Client: What surface of the target does this minibinder cover? The target is a Rab-GAP TBC domain-containing protein: MPQDYYTKTLISSQWDVVCVWMLQADQCVLKDFMAEKIPRLAAHFEEHSVDVSLITFNWFLVVFVESLPSDILLRVWDAFLYEGTKVIFRYALALFKYKEEDILKIHDSGEIYQYLRFFAKTISDGRKLTNIAFSDMNPFPMKLLRNRRALHLERLQGELRELEAQQREFVTESAQRKDLDTILVSEDDEELYSIS

The starting binder is: MSDEEIERLMDELAREYAREYAGEDPSLVREVQRETRFSVRETAAALRRKGRDLSRAEVRRIYRIAFLFHLVTLRRARARQ

Here is the predicted structure of the unmutated complex.
Amino acid sequence: MPQDYYTKTLISSQWDVVCVWMLQADQCVLKDFMAEKIPRLAAHFEEHSVDVSLITFNWFLVVFVESLPSDILLRVWDAFLYEGTKVIFRYALALFKYKEEDILKIHDSGEIYQYLRFFAKTISDGRKLTNIAFSDMNPFPMKLLRNRRALHLERLQGELRELEAQQREFVTESAQRKDLDTILVSEDDEELYSIS
Amino acid sequence: MSDEEIERLMDELAREYAREYAGEDPSLVREVQRETRFSVRETAAALRRKGRDLSRAEVRRIYRIAFLFHLVTLRRARARQ
Repeated sequence: MPQDYYTKTLISSQWDVVCVWMLQADQCVLKDFMAEKIPRLAAHFEEHSVDVSLITFNWFLVVFVESLPSDILLRVWDAFLYEGTKVIFRYALALFKYKEEDILKIHDSGEIYQYLRFFAKTISDGRKLTNIAFSDMNPFPMKLLRNRRALHLERLQGELRELEAQQREFVTESAQRKDLDTILVSEDDEELYSIS
Repeated sequence: MSDEEIERLMDELAREYAREYAGEDPSLVREVQRETRFSVRETAAALRRKGRDLSRAEVRRIYRIAFLFHLVTLRRARARQ
């Protein structure tokens, strides 16, 4: 079953649409959790018109592989094996919390984006980061995550349909005209973030 | 694919997408494509660390996903300005 889903996801032309919808919804969920758990920083990003999803999208796409030092990455992946996909949210929030005071000192949107693009590699204390992720970021119930994901996906539906209409004009494979209105949100999101 | 081959494919894709999205603001499309290239490069590097090179088909797919993601994101950001 998981292997069949993984193969289907990578090969199917519908995978791209599902991936975009789920990634967009998850960035919105991350912002919701940031507003709840790190409110000063969320207000700071709003004040400077900074959309963190330009940065955090890459963290989710490759599960931090190019964003964290190797020793910290191993801790994240160990946690991922035991808690699943919500670990990605925990560590994303923990990274922001770890550097909250430094980010709050930056008052130019361009400088904030420059800092955010590379700051995860400057994390030196993996134990502190993990403590933030699994202590300060609690509670982190999976039901809340799924509910927020579904809500945001519904809100994004119109914008994504417009993009899908434009996408139909960009056909690179002859048999890949897909029925876009048959795609549903999956409760099992782990395969969406796996790239092998 | 080597990094050089990936860059050449992204050059092809950038021209294709510029034509397909000619109705969008050209400065928006340019910004989206810059972010998209960064995302593809990051993905290629990540998979290489796992001992896997991206195929041509995989690069095309990742480019499309990243392009659509960044288009949605940046279009919304500009609307708030």

Consultant: A largely helical patch. Binder helix 3 lies against target Val20, Leu23, Gln24 and Phe57, while helix 2 meets target Asn58, Val62 and Arg117. Every structure and binding outcome here is computed, not measured.

Client: What do the binder substitutions A22P, K50F and S55T do?

Consultant: They are expected to enhance affinity, and become the parent sequence. Lys50 only grazes target Val65, whereas Phe50 packs against target Gln3, Val65 and Trp77 in a shifted pose. An aromatic ring plausibly suits that mostly nonpolar spot; the other two positions make no lasting contact.

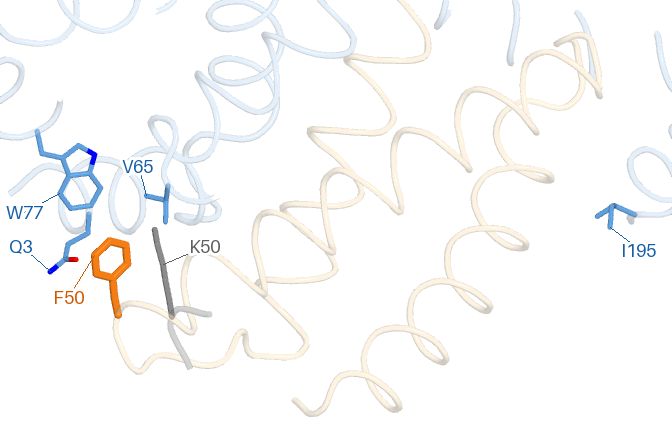
K50F beside target Gln3, Val65 and Trp77, with the old side chain gray, the new one orange and target residues blue. Throughout, dashed lines are the polar contacts of just the one model drawn; some don't hold up in repeat predictions, and the text doesn't count them.

Client: And R64E with F69L?

Consultant: A large reduction in affinity is expected, so the parent stays. Arg64 has no stable partner, but Phe69 spans target Leu23, Gln24, Gln27, Ser53 and Phe57. Losing that ring may matter, though the mutant's pose is too uncertain to interpret.

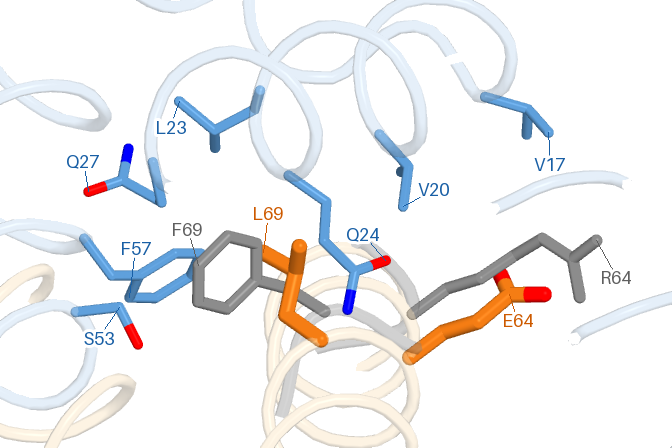
F69L and R64E, with target Leu23, Gln24 and Phe57.

Client: How about H70L and A77Q?

Consultant: This pair is expected to enhance affinity and is carried forward. Leu70, like histidine, rests on target Phe57, perhaps a better match for that nonpolar ring. Gln77 adds a hydrogen bond to target Tyr113. The pose also moves, so credit is hard to assign.

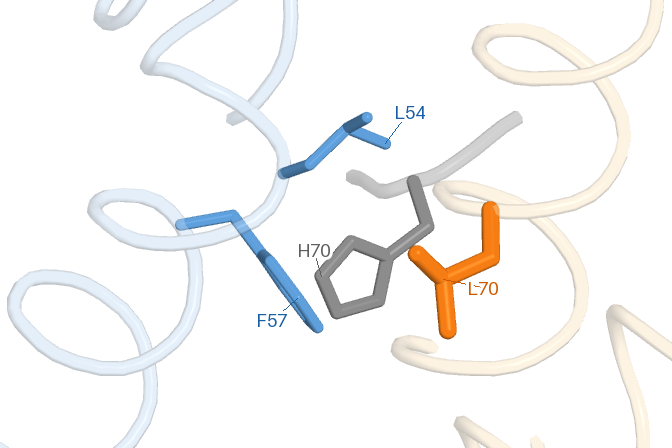
H70L near target Leu54 and Phe57.

Client: What of F38N, R64H and R75D?

Consultant: Expected affinity hardly changes, and the parent is kept. Asn38 gives up most of phenylalanine's packing on target Arg117, while positions 64 and 75 at most brush the target. These sites seem peripheral.

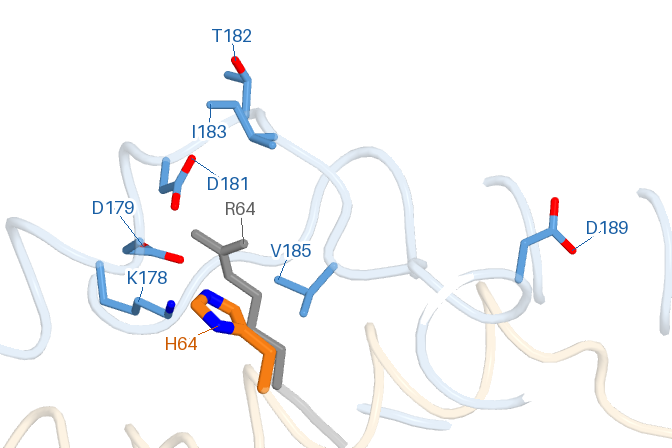
R64H near target Lys178 and Asp179.

Client: E16I, E20L and F50L?

Consultant: They are expected to reduce affinity sharply and are dropped. Phe50 touches target Gln3, Thr7, Ser70, Leu73 and Trp77; Leu50 keeps only Trp77. Ile16 finds no partner, and Leu20 reaches target Gln167. The pose shifts, breaking hydrogen bonds to target Asn58 and Tyr113, but no single substitution can be blamed.

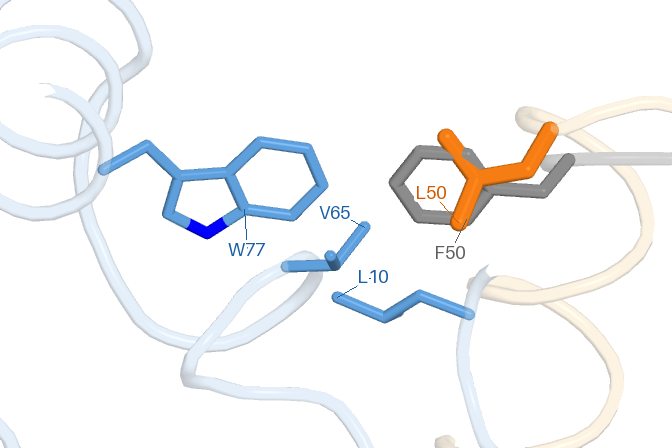
F50L with target Leu10, Val65 and Trp77, the old binder overlaid on the new pose.

Client: What happens with E42Y, R61N and T73Y?

Consultant: Affinity is expected to fall steeply, leaving the parent in place. Tyr42 trades a salt bridge with target Lys121 for packing. Asn61 loses arginine's hydrogen bonds to the backbone of target Trp15 and Val18, probably for lack of reach. Tyr73 hydrogen-bonds to target Asp51 instead of Gln24. The new contacts apparently don't compensate.

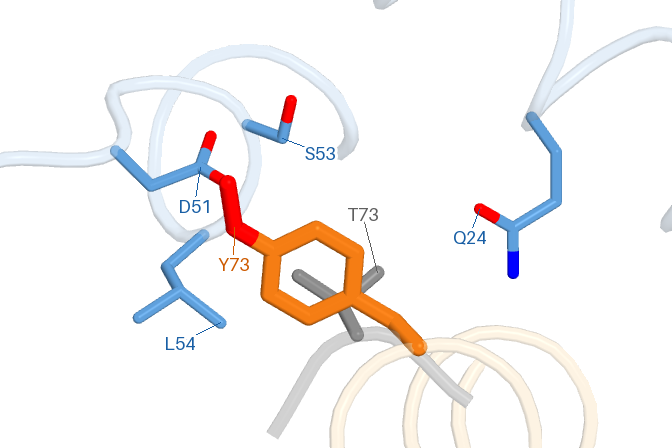
T73Y among target Gln24, Asp51, Ser53 and Leu54.

Client: And R52M, R61A and T73I?

Consultant: This mutant is expected to reduce affinity greatly and is set aside. Binder hydrogen bonds vanish at each site: from 52 to target Thr7's backbone, from 61 to the backbone of Trp15 and Val18, and from 73 to Gln24. These nonpolar replacements still pack but cannot supply such bonds.

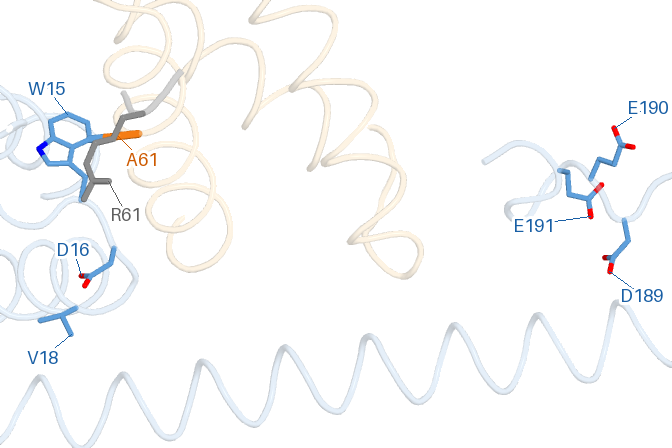
R61A beside target Trp15, Asp16 and Val18.

Client: L47I, L68R and F69L?

Consultant: Reduced affinity is expected, so the parent stands. Ile47 retains target Thr7 and Val65. Arg68 still lies on target Val20, bringing charge to a nonpolar partner. The smaller Leu69 loses target Gln27, Ser53 and the backbone hydrogen bond to Gln24, and binder Thr73 lets go of Gln24 too.

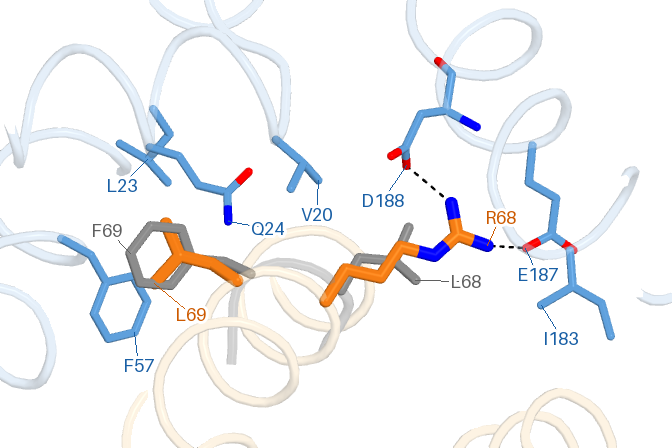
F69L and L68R, with target Val20, Leu23, Gln24 and Phe57.

Client: What about E35I, R52G and I62L?

Consultant: Affinity is expected to stay about level, and the parent is retained. The salt bridge from Glu35 to target Arg117 goes, as does Arg52's bond to target Thr7. Leu62 keeps target Trp15 and adds Leu61, and new polar contacts with target Lys8 may offset the losses.

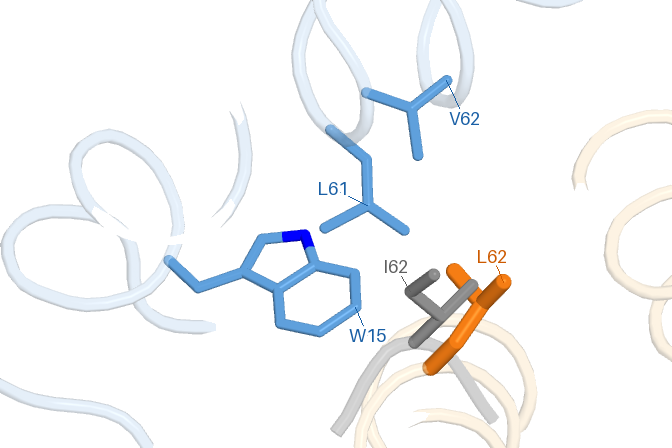
I62L against target Trp15, Leu61 and Val62.

Client: S39A, L70W and R75H?

Consultant: They are expected to reduce affinity severely and are not kept. Ala39 lacks the hydroxyl that bonds to target Asn58. Bulky Trp70 covers target Leu54 as well as Phe57, possibly displacing its neighbors: binder Leu74 leaves Leu54, and Gln77 leaves target Tyr113. His75 settles on target Arg168.

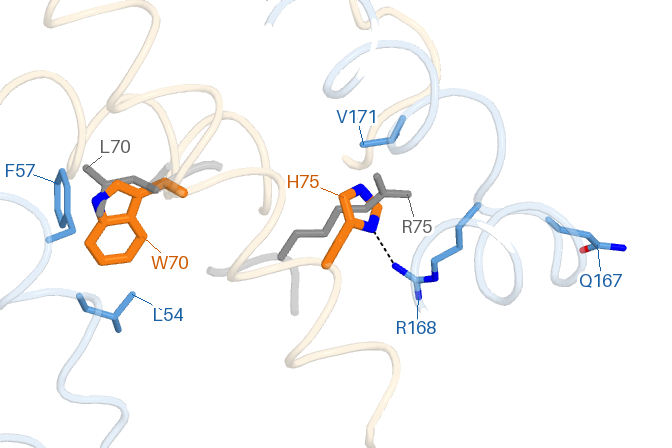
L70W and R75H, with target Leu54, Phe57 and Arg168.

Client: How do L47M, F69L and R75H fare?

Consultant: The expected reduction in affinity is large; the parent remains. Met47 extends to target Ile11 and Trp15, and His75 has no lasting contact. Leu69 again gives up target Gln27 and Ser53, and both it and binder Thr73 lose their bonds to target Gln24.

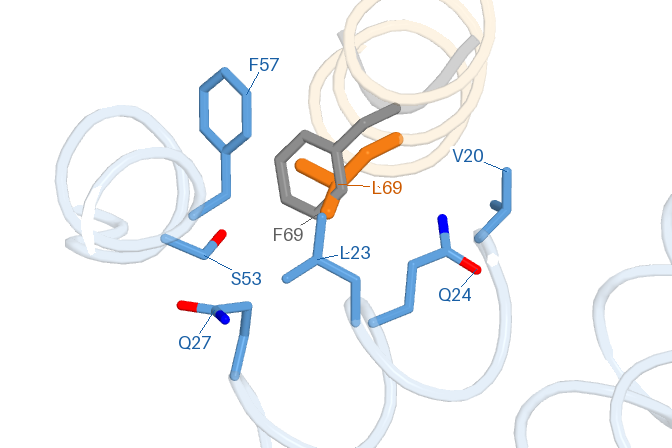
F69L among target Leu23, Gln24, Gln27, Ser53 and Phe57.

Client: And S27E with L47M?

Consultant: These are expected to leave affinity essentially unchanged, so the parent holds. Position 27 stays clear of the target, and Met47 packs on target Thr7 and Val65 as leucine does. That points to F69L or R75H as the previous mutant's problem.

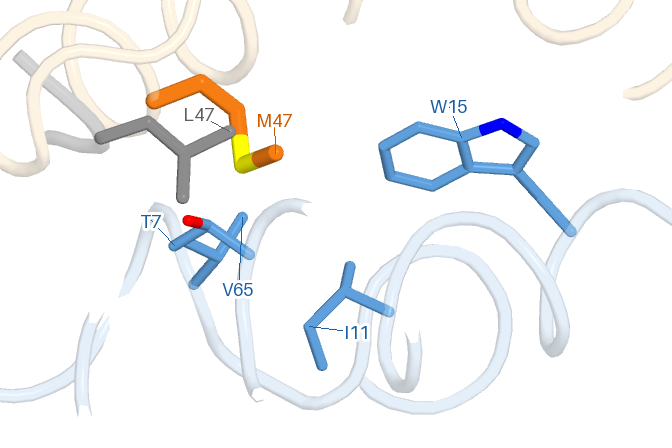
L47M near target Thr7, Ile11, Trp15 and Val65.

Client: F50E and L70H?

Consultant: The pair is expected to reduce affinity and is discarded. Glu50 abandons the patch around target Trp77 for Pro2, consistent with a carboxylate being costly to bury. His70 keeps target Phe57, but the pose moves and binder Leu47 loses target Thr7.

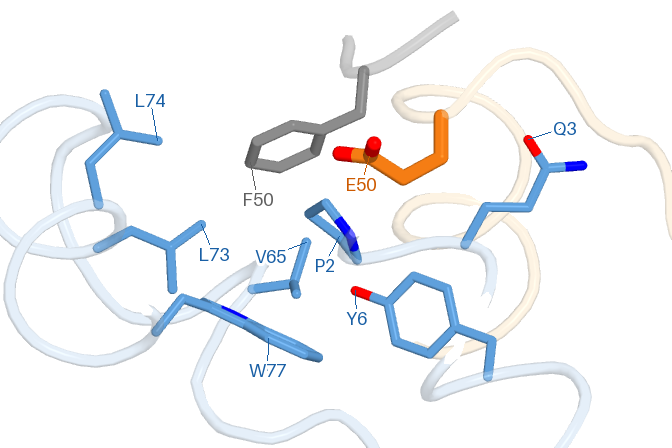
F50E with target Pro2, Val65, Leu73 and Trp77.

Client: E42R, L47S and I62K?

Consultant: Here too affinity is expected to drop, and the parent is unchanged. Arg42 swaps the salt bridge with target Lys121 for hydrogen bonds to Ser67 and Arg117's backbone. Ser47 loses target Thr7 and Val65, and Lys62 leaves target Trp15. Polar side chains probably serve those nonpolar contacts poorly.

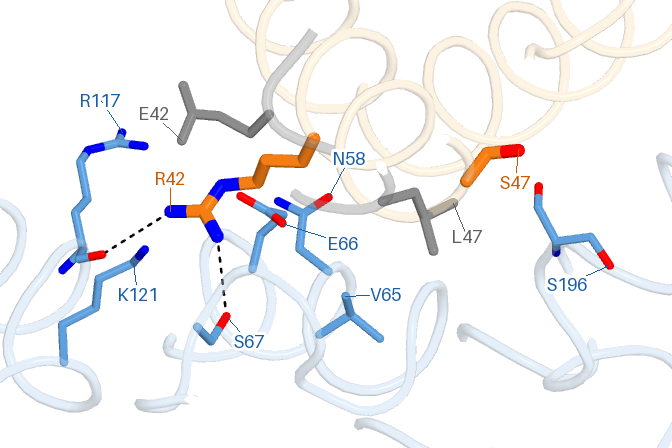
E42R and L47S, with target Val65, Ser67, Arg117 and Lys121.

Client: What about F38R, R49E and F50L?

Consultant: They are expected to enhance affinity and become the parent sequence. Leu50 holds target Thr7 and Trp77, so leucine is workable here despite the earlier result. Glu49 loses a glancing contact with target Val65, and Arg38 brings like charge near target Arg117. These contacts don't explain the gain, though elsewhere binder Leu47, Arg52 and Ile65 pick up target Trp15, Ser12 and Val20, respectively.

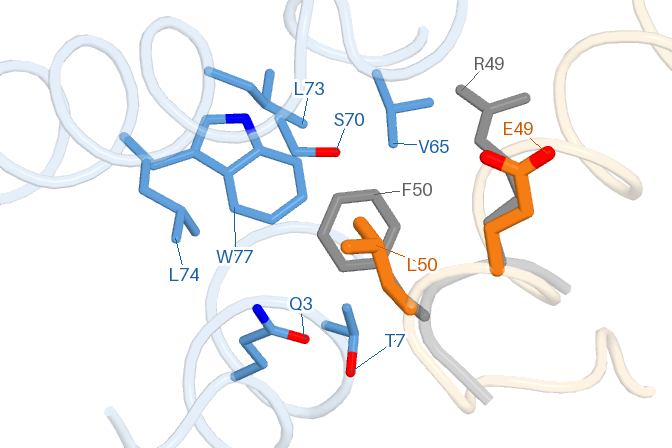
F50L and R49E, with target Thr7, Val65 and Trp77.

Client: Which design is best overall?

Consultant: That last mutant, with a confidently modelled interface and far higher expected affinity than the start. It carries A22P, F38R, R49E, K50L, S55T, H70L and A77Q: MSDEEIERLMDELAREYAREYPGEDPSLVREVQRETRRSVRETAAALRELGRDLTRAEVRRIYRIAFLFLLVTLRRQRARQ

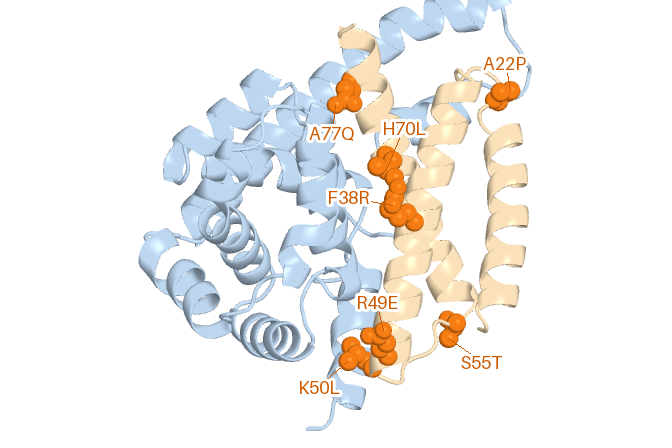
The final complex, with the target pale blue, the binder pale orange and side chains differing from the start as orange spheres.

Client: So what does this target want from a binder?

Consultant: The predictions favor nonpolar coverage of two regions. At binder position 69, they favor phenylalanine against target Leu23, Gln24 and Phe57, flanked by leucines at 68 and 70. Around target Thr7, Trp15, Val65 and Trp77, they favor leucine or methionine at binder 47, leucine or phenylalanine at 50, and isoleucine or leucine at 62.

They also favor keeping the hydrogen bonds from binder Ser39 to target Asn58, Arg61 to the backbone of target Trp15 and Val18, and Thr73 to target Gln24. They disfavor leucine at 69, tryptophan at 70, serine at 47 and charge at 50, 62 or 68. Since substitutions always come in groups, each preference is an inference.